Side-chain replacements in a nanobody against an Actinomycetes polyketide cyclase / dehydrase and lipid transport protein

Target sequence, possibly a single domain of the protein: MERPPWVRSVSPPRRVWVQVRRLLRPGVDDYGPRNSAALRVEPEVPGMLHEWIQREEGGWLGMVTVQLVSADEQWSLTVTIPVPAHLIRRRGMTRRDRLRDERRTHG

Starting nanobody (VHH) sequence: QLQLVESGGGLVQAGGSLRLSCTASGSVLVQGWFRQGPGKEREFVAYIVIDFGRAYYADSVKGRFTISRDNAKNTLYLQMNSLKSEDTAVYYCAAWFFYGSDALEVWGKGTRVTVSS

The two are predicted to dock like this:
């Protein structure tokens, strides 16, 4: 069965930036001693956008695969999560990414 | 360095079936297939988001092609049914993964599929 108009595929997946610190902001009482083995929540992280899903209220959520890494970089968490549209922005290819893509595509 | 190795291409009669395979040498997050027919630009075929388990297809292959993955073997499959001459192409496996703040992609060398009438 075809997907409804409130579920829109993104094919191929789109490179985006996700404002994960705004998405995952702790409450005022959730701060404690620094732990370098725990998860780092950067202001923004790269993501791969796969799908838009409309909210009941009419706004849109992007289904985005992101990776969060511990502060000591010894482990990571990779998840696909719904992200409000205002916390997603398109990520253009960096010059480095373009050069890698060009080589692999033609090679 | 991450490598992708495709297999399963060949010559097949129109209406027939083939299954392509792509084994990754390491962990990837998104894996899929693209193809390039004679004199055409490379085009998207299908991809799967490994954590999410959801698959996405180009309109031209919906209902005929099925993408799947064996996570224990780190291998992506493309089951191609009801093949048409328009499906003749070199099929490339692609994968995406994060490395630090970079979203990197890697491509296989391709496997040729020829659909004869």

The site lay across several target strands and nearby loops. It combined nonpolar surface at Pro12, Pro13, Pro46 and Met48 with polar His50, Thr65 and Thr80 and charged Arg3, Arg15 and Glu51. Residues were numbered sequentially along each chain, not by an antibody scheme.

All structures were predicted, and the binding outcomes were computed from them rather than measured. Each candidate carried replacements in the nanobody and was compared with the baseline, the best design up to that point.

With threonine in place of Arg54, predicted binding went down. The arginine had formed a salt bridge with target Glu51 while sitting near the like charge of target Arg3. The candidate could not be placed reliably on the target, so the loss could not be pinned on that bridge.

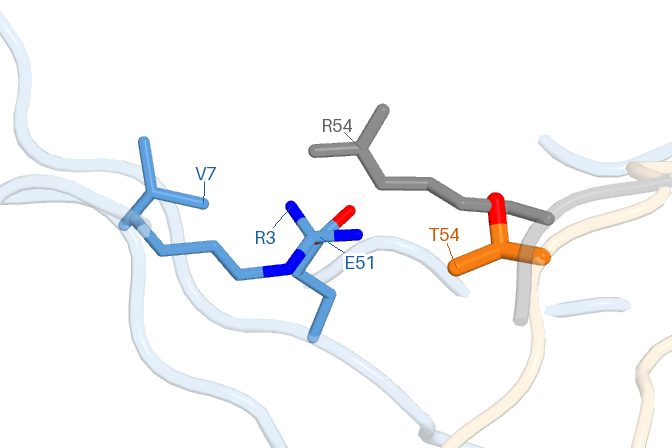
Threonine (orange) in place of Arg54 (gray), with target Arg3, Val7 and Glu51 in blue. In every panel, a dashed line is a polar contact in that particular model; the discussion ignores those that don't recur across predictions.

When leucine was modeled in place of Arg54, the complex was greatly destabilized. No dependable pose emerged, but a nonpolar side chain may have been a poor neighbor for the target's charged Arg3 and Glu51.

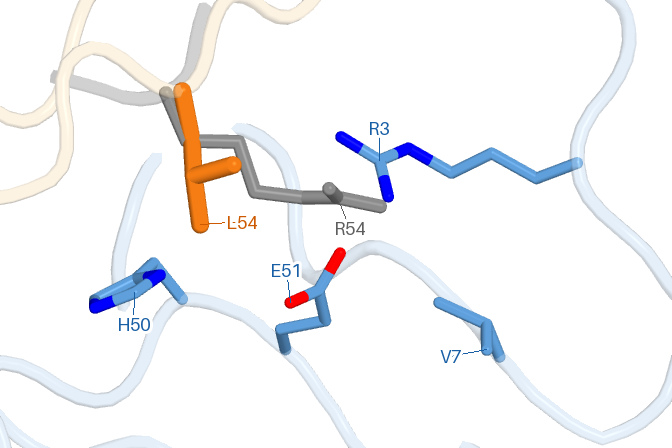
Leucine in place of Arg54, with target Arg3, His50 and Glu51.

Leucine in place of Arg54 together with serine in place of Phe98 was predicted to be strongly affinity-reducing. Phe98 had rested against target Pro46, Thr65, Val66 and Gln67. The new arrangement was uncertain, and since the leucine alone had been very costly, the serine's share was unknown.

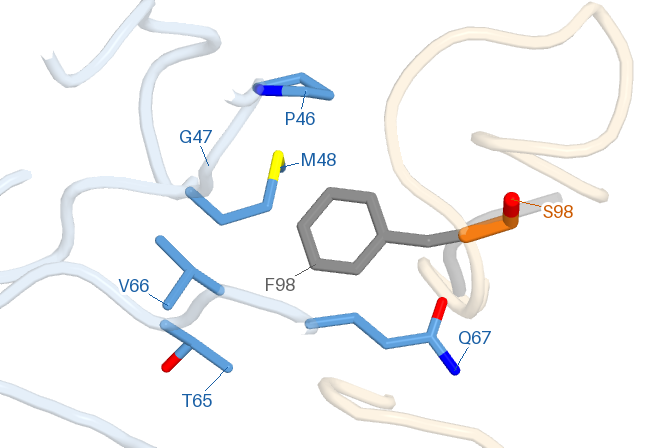
Serine in place of Phe98, with target Pro46, Thr65, Val66 and Gln67.

With leucine in place of Ala103, predicted binding went up, and this candidate became the baseline. Alanine had offered only a backbone hydrogen bond to target Arg15, whereas leucine packed against target Arg15, Gly47 and Met48, probably burying more nonpolar surface. Elsewhere, binder Phe52 and Tyr56 gained contacts with target His50, while binder Leu29 and Phe98 left target Thr78 and Thr65, respectively.

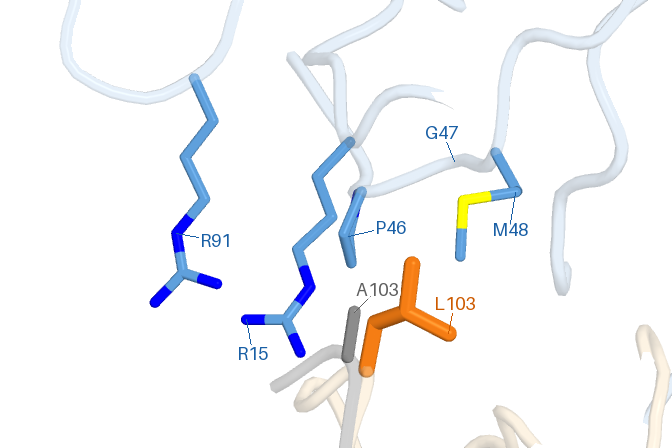
Leucine in place of Ala103, with target Arg15, Gly47 and Met48.

When leucine in place of Tyr47 and serine in place of Tyr56 were modeled together, the complex was severely destabilized. Tyr47 had covered the target's Ser11 to Pro13 loop and His50, and Tyr56 had hydrogen-bonded to target His50 and Glu51. Removing both rings plausibly cost much packing, though the prediction gave no trustworthy structure to check.

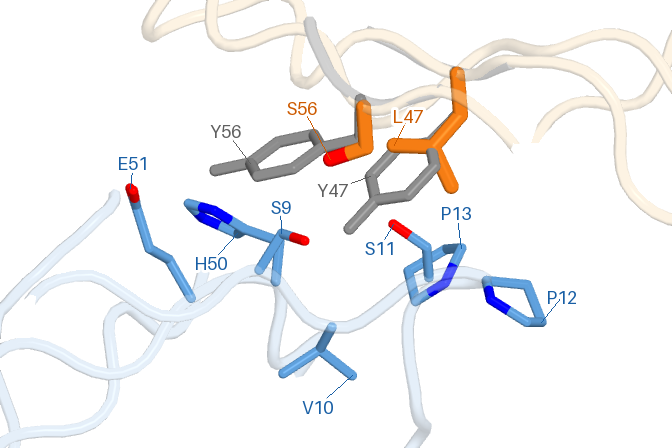
Leucine in place of Tyr47 and serine in place of Tyr56, laid onto the earlier design's pose, with target Ser9 to Pro13, His50 and Glu51.

Isoleucine in place of Phe52 was computed to be affinity-enhancing and was carried forward. The ring had touched target His50, Met63 and Thr80; isoleucine kept only Thr80, and binder Tyr56 lost its hydrogen bond to target Glu51. These contacts did not explain the gain.

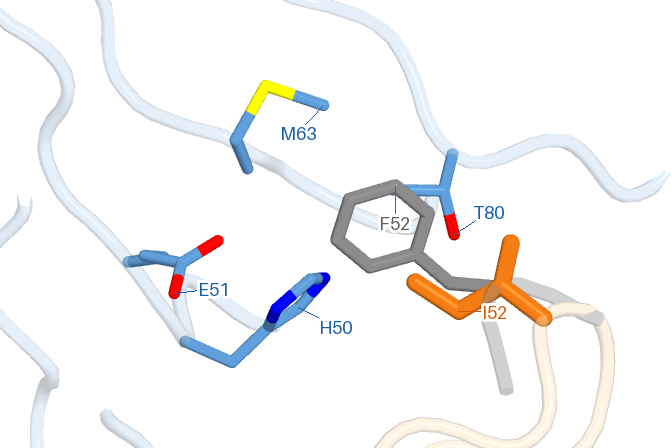
Isoleucine in place of Phe52, with target His50, Met63 and Thr80.

With threonine in place of Val49, predicted binding fell. Both side chains packed against target His50. As they are nearly the same shape, the cost may have come from partly burying a hydroxyl without a hydrogen-bond partner.

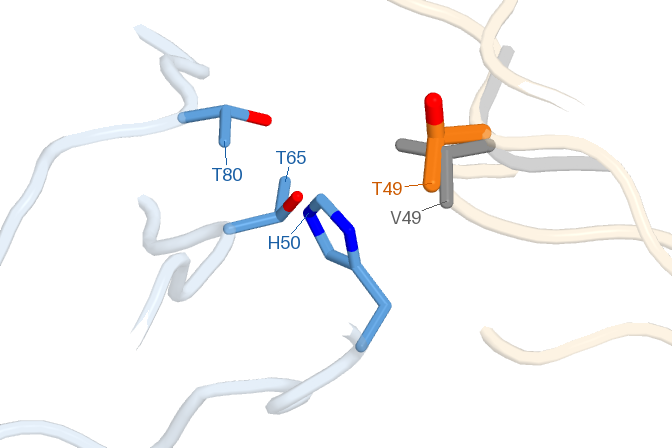
Threonine in place of Val49, with target His50, Thr65 and Thr80.

Modeling histidine in place of Tyr56 with isoleucine in place of Trp96 destabilized the complex. Histidine found a hydrogen bond to target Ser9 but gave up target Arg3 and His50. Isoleucine held target Met48 without reaching Pro13 and Arg15 as tryptophan had, and binder Leu103 also slipped off target Arg15. Either replacement could have been responsible.

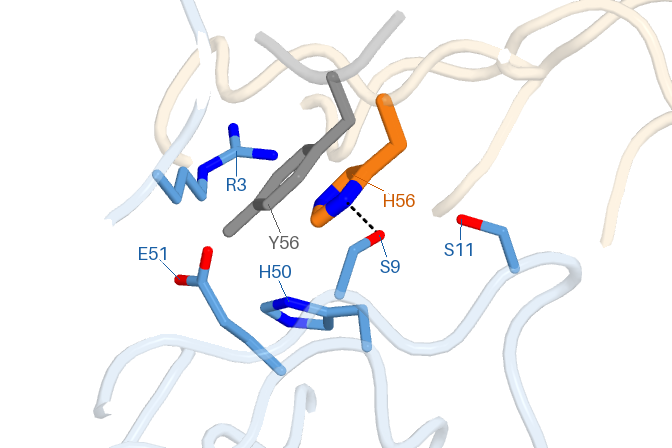
Histidine in place of Tyr56, with target Arg3, Ser9, His50 and Glu51.

Phenylalanine in place of Tyr56 was roughly affinity-neutral in the prediction, and the baseline kept tyrosine. The ring still lay against target Ser9, His50 and Glu51, but the hydrogen bond to His50 and the contact with target Arg3 were gone. The hydroxyl therefore seemed to add little.

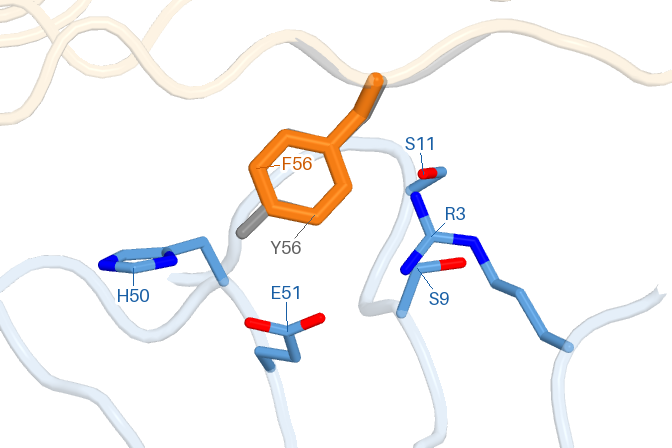
Phenylalanine in place of Tyr56, with target Arg3, Ser9, His50 and Glu51.

With phenylalanine in place of Gly100 and tyrosine in place of Leu103, predicted binding dropped sharply. Position 100 only grazed target Gln67 in either form. Tyrosine made hydrogen bonds with target Arg15 and the Pro46 backbone but lost leucine's packing against target Arg15 and Met48, and binder Leu29 and Val30 left Met48 too. Uncovering that methionine may have hurt, as may removing a flexible glycine from the binder's loop.

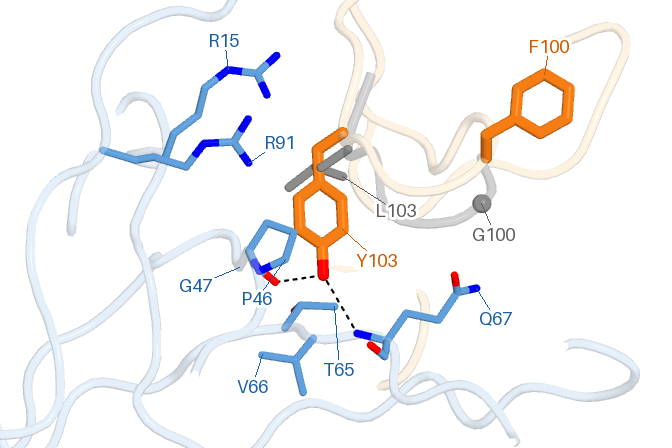
Tyrosine in place of Leu103 and phenylalanine in place of Gly100, with target Arg15, Pro46 and Gln67.

When valine was modeled in place of Tyr47, the complex was destabilized. Tyrosine had hydrogen-bonded to the target backbone at Val10 and His50 and lain against Ser11, Pro12, Pro13 and His50. Valine reached only Pro13, apparently too short to span this surface.

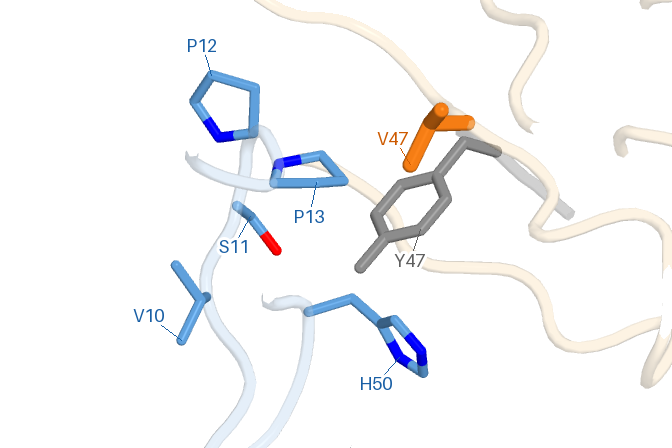
Valine in place of Tyr47, with target Val10 to Pro13 and His50.

Isoleucine in place of Tyr56 with glutamine in place of Leu103 was predicted to reduce affinity greatly. Isoleucine kept most of the tyrosine's neighbors but not its hydrogen bond. Glutamine stayed on target Arg15 and Met48 while losing Pro46 and Gly47. A polar amide may have suited that patch poorly, though the two effects were not separated.

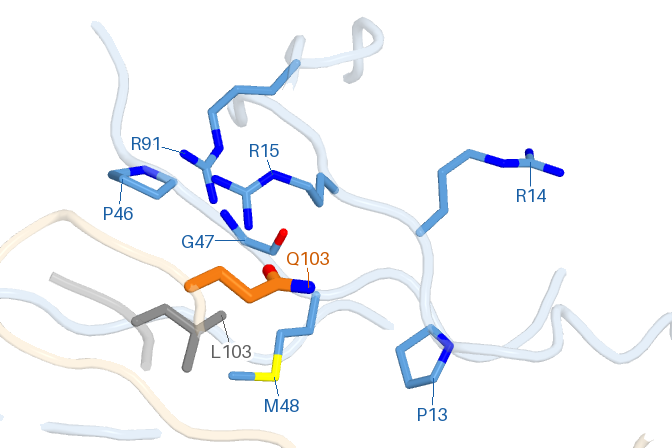
Glutamine in place of Leu103, with target Arg15, Pro46, Gly47 and Met48.

With alanine in place of Leu29 and threonine in place of Ala55, predicted binding rose, and both entered the baseline. Leu29 had leaned on target Met48 and Thr65, whereas alanine merely brushed Thr65 and Thr78. Position 55 kept its backbone hydrogen bond to target Arg3. Binder Phe98 regained target Thr65, perhaps using room the leucine had vacated, but neither replacement could be credited alone.

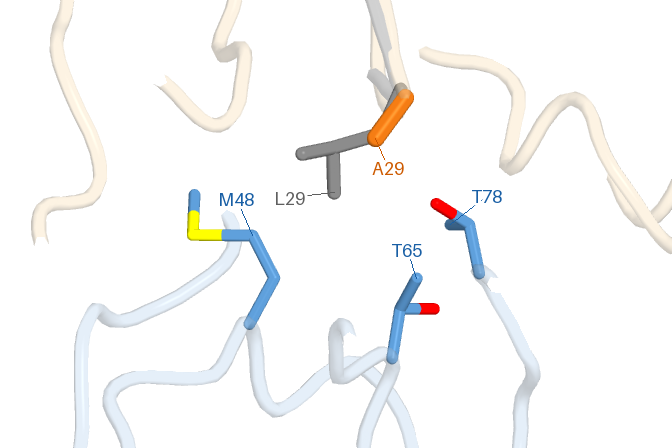
Alanine in place of Leu29, with target Met48, Thr65 and Thr78.

When tyrosine in place of Arg54 and glutamine in place of Glu105 were modeled, the complex became far less stable. Their respective salt bridges, to target Glu51 and Arg15, disappeared, although tyrosine packed against target Arg3, His50 and Glu51 and hydrogen-bonded to Ser9. Binder Thr55 and Tyr56 also lost hydrogen bonds. The cause could have lain at either position.

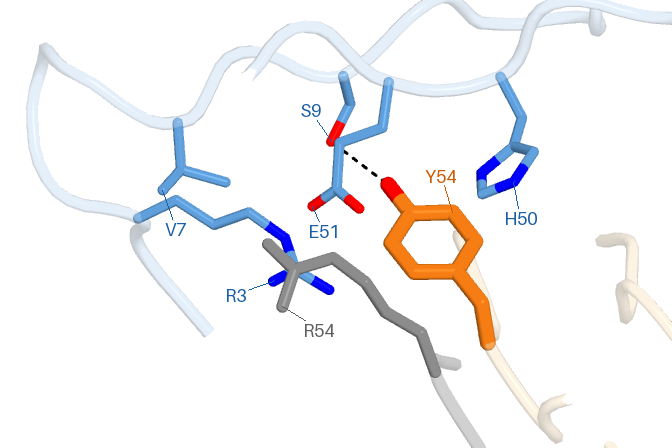
Tyrosine in place of Arg54, with target Arg3, Ser9, His50 and Glu51.

Aspartate in place of Arg54 was computed to be about affinity-neutral, so arginine stayed. The salt bridge to target Glu51 gave way to a like-charge approach, while the repulsion from target Arg3 vanished and binder Tyr56 regained its hydrogen bond to Glu51. The bridge thus appeared dispensable, perhaps because either charge met a similar trade-off near two oppositely charged target residues.

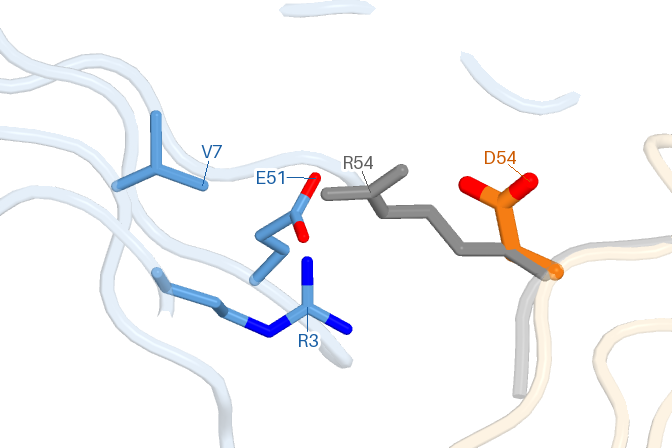
Aspartate in place of Arg54, with target Arg3, Val7 and Glu51.

With aspartate in place of Trp96, predicted binding fell steeply. Aspartate formed a salt bridge with target Arg15 and still touched Met48, but lost the indole's packing against target Pro13 and Arg15. The ion pair probably could not repay both the lost surface and the cost of stripping water from a carboxylate.

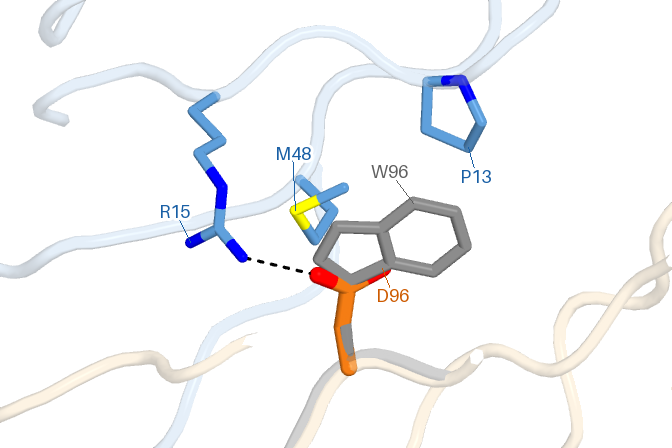
Aspartate in place of Trp96, with target Pro13, Arg15 and Met48.

When aspartate was modeled in place of Thr55, the complex was essentially unaffected, and threonine was retained. Both residues hydrogen-bonded to target Arg3 through their backbone, which likely made the side chain unimportant.

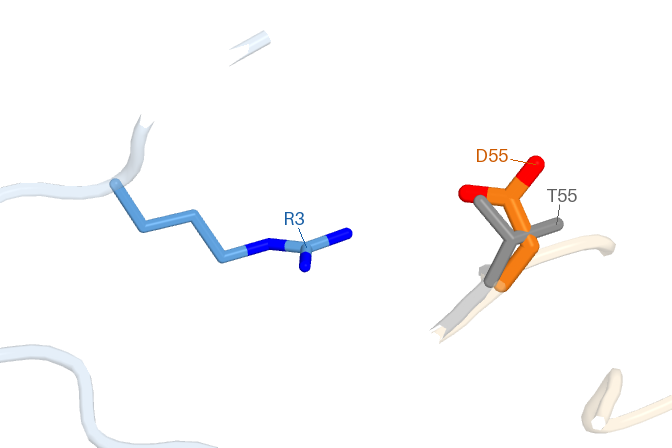
Aspartate in place of Thr55, with target Arg3.

Phenylalanine in place of Tyr56 with serine in place of Leu103 was predicted to be strongly affinity-reducing. Serine hydrogen-bonded to target Arg91 but abandoned leucine's packing against target Arg15, Pro46, Gly47 and Met48. Phenylalanine again kept target Ser9, His50 and Glu51. Because it had been neutral alone on an earlier baseline, serine was the likelier cause.

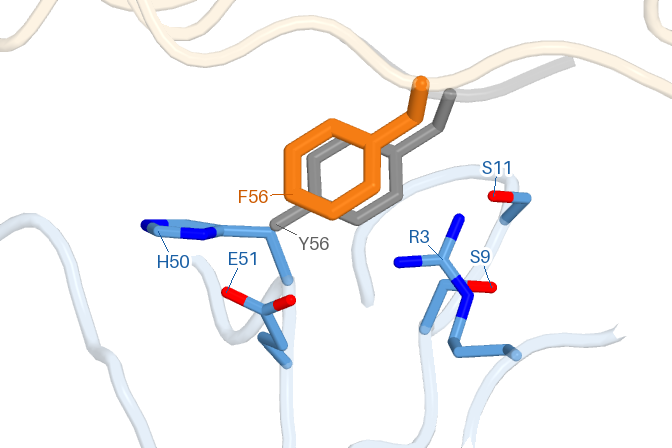
Phenylalanine in place of Tyr56, with target Arg3, Ser9, His50 and Glu51.

The best design overall carried alanine in place of Leu29, isoleucine in place of Phe52, threonine in place of Ala55 and leucine in place of Ala103. Its interface was modeled with confidence, and its predicted binding was far better than that of the starting design.

Final nanobody sequence: QLQLVESGGGLVQAGGSLRLSCTASGSVAVQGWFRQGPGKEREFVAYIVIDIGRTYYADSVKGRFTISRDNAKNTLYLQMNSLKSEDTAVYYCAAWFFYGSDLLEVWGKGTRVTVSS

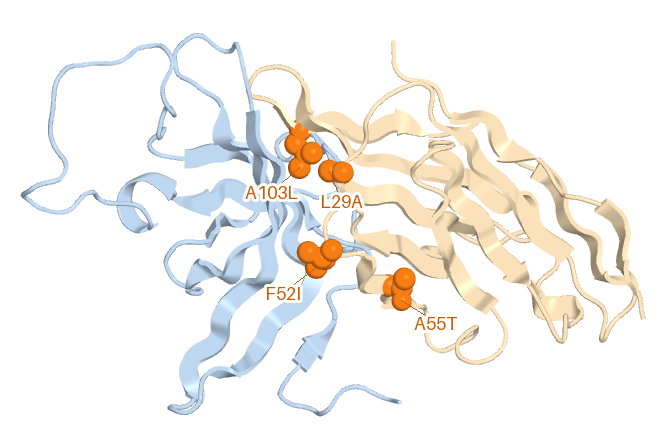
The whole final complex, with the target in pale blue, the binder in pale orange and the side chains that differ from the start as orange spheres.

Taken together, the predictions favored broad aromatic and aliphatic packing. They preferred tyrosine at binder position 47, spanning the target's Val10 to Pro13 loop and His50; tryptophan at 96, over target Pro13, Arg15 and Met48; and leucine at 103, on target Arg15 and Pro46 to Met48. Beside target His50, they favored nonpolar valine at binder position 49 and accepted either tyrosine or phenylalanine at 56. Isoleucine was preferred to phenylalanine at 52, and alanine at 29 was supported only in combination with threonine at 55, where aspartate served about as well. Position 54 accepted either charge, while every candidate with an uncharged residue there fared worse.

The final model also placed binder Asp51 in hydrogen bonds with target Thr80, binder Phe98 on target Thr65 to Gln67, and binder Asp102 and Glu105 in salt bridges with target Arg91 and Arg15, respectively, though none of these was tested alone. The predictions argued against shortening binder Tyr47 or Trp96 and against polar replacements at 49, 96 or 103, even where they offered a new hydrogen bond or salt bridge.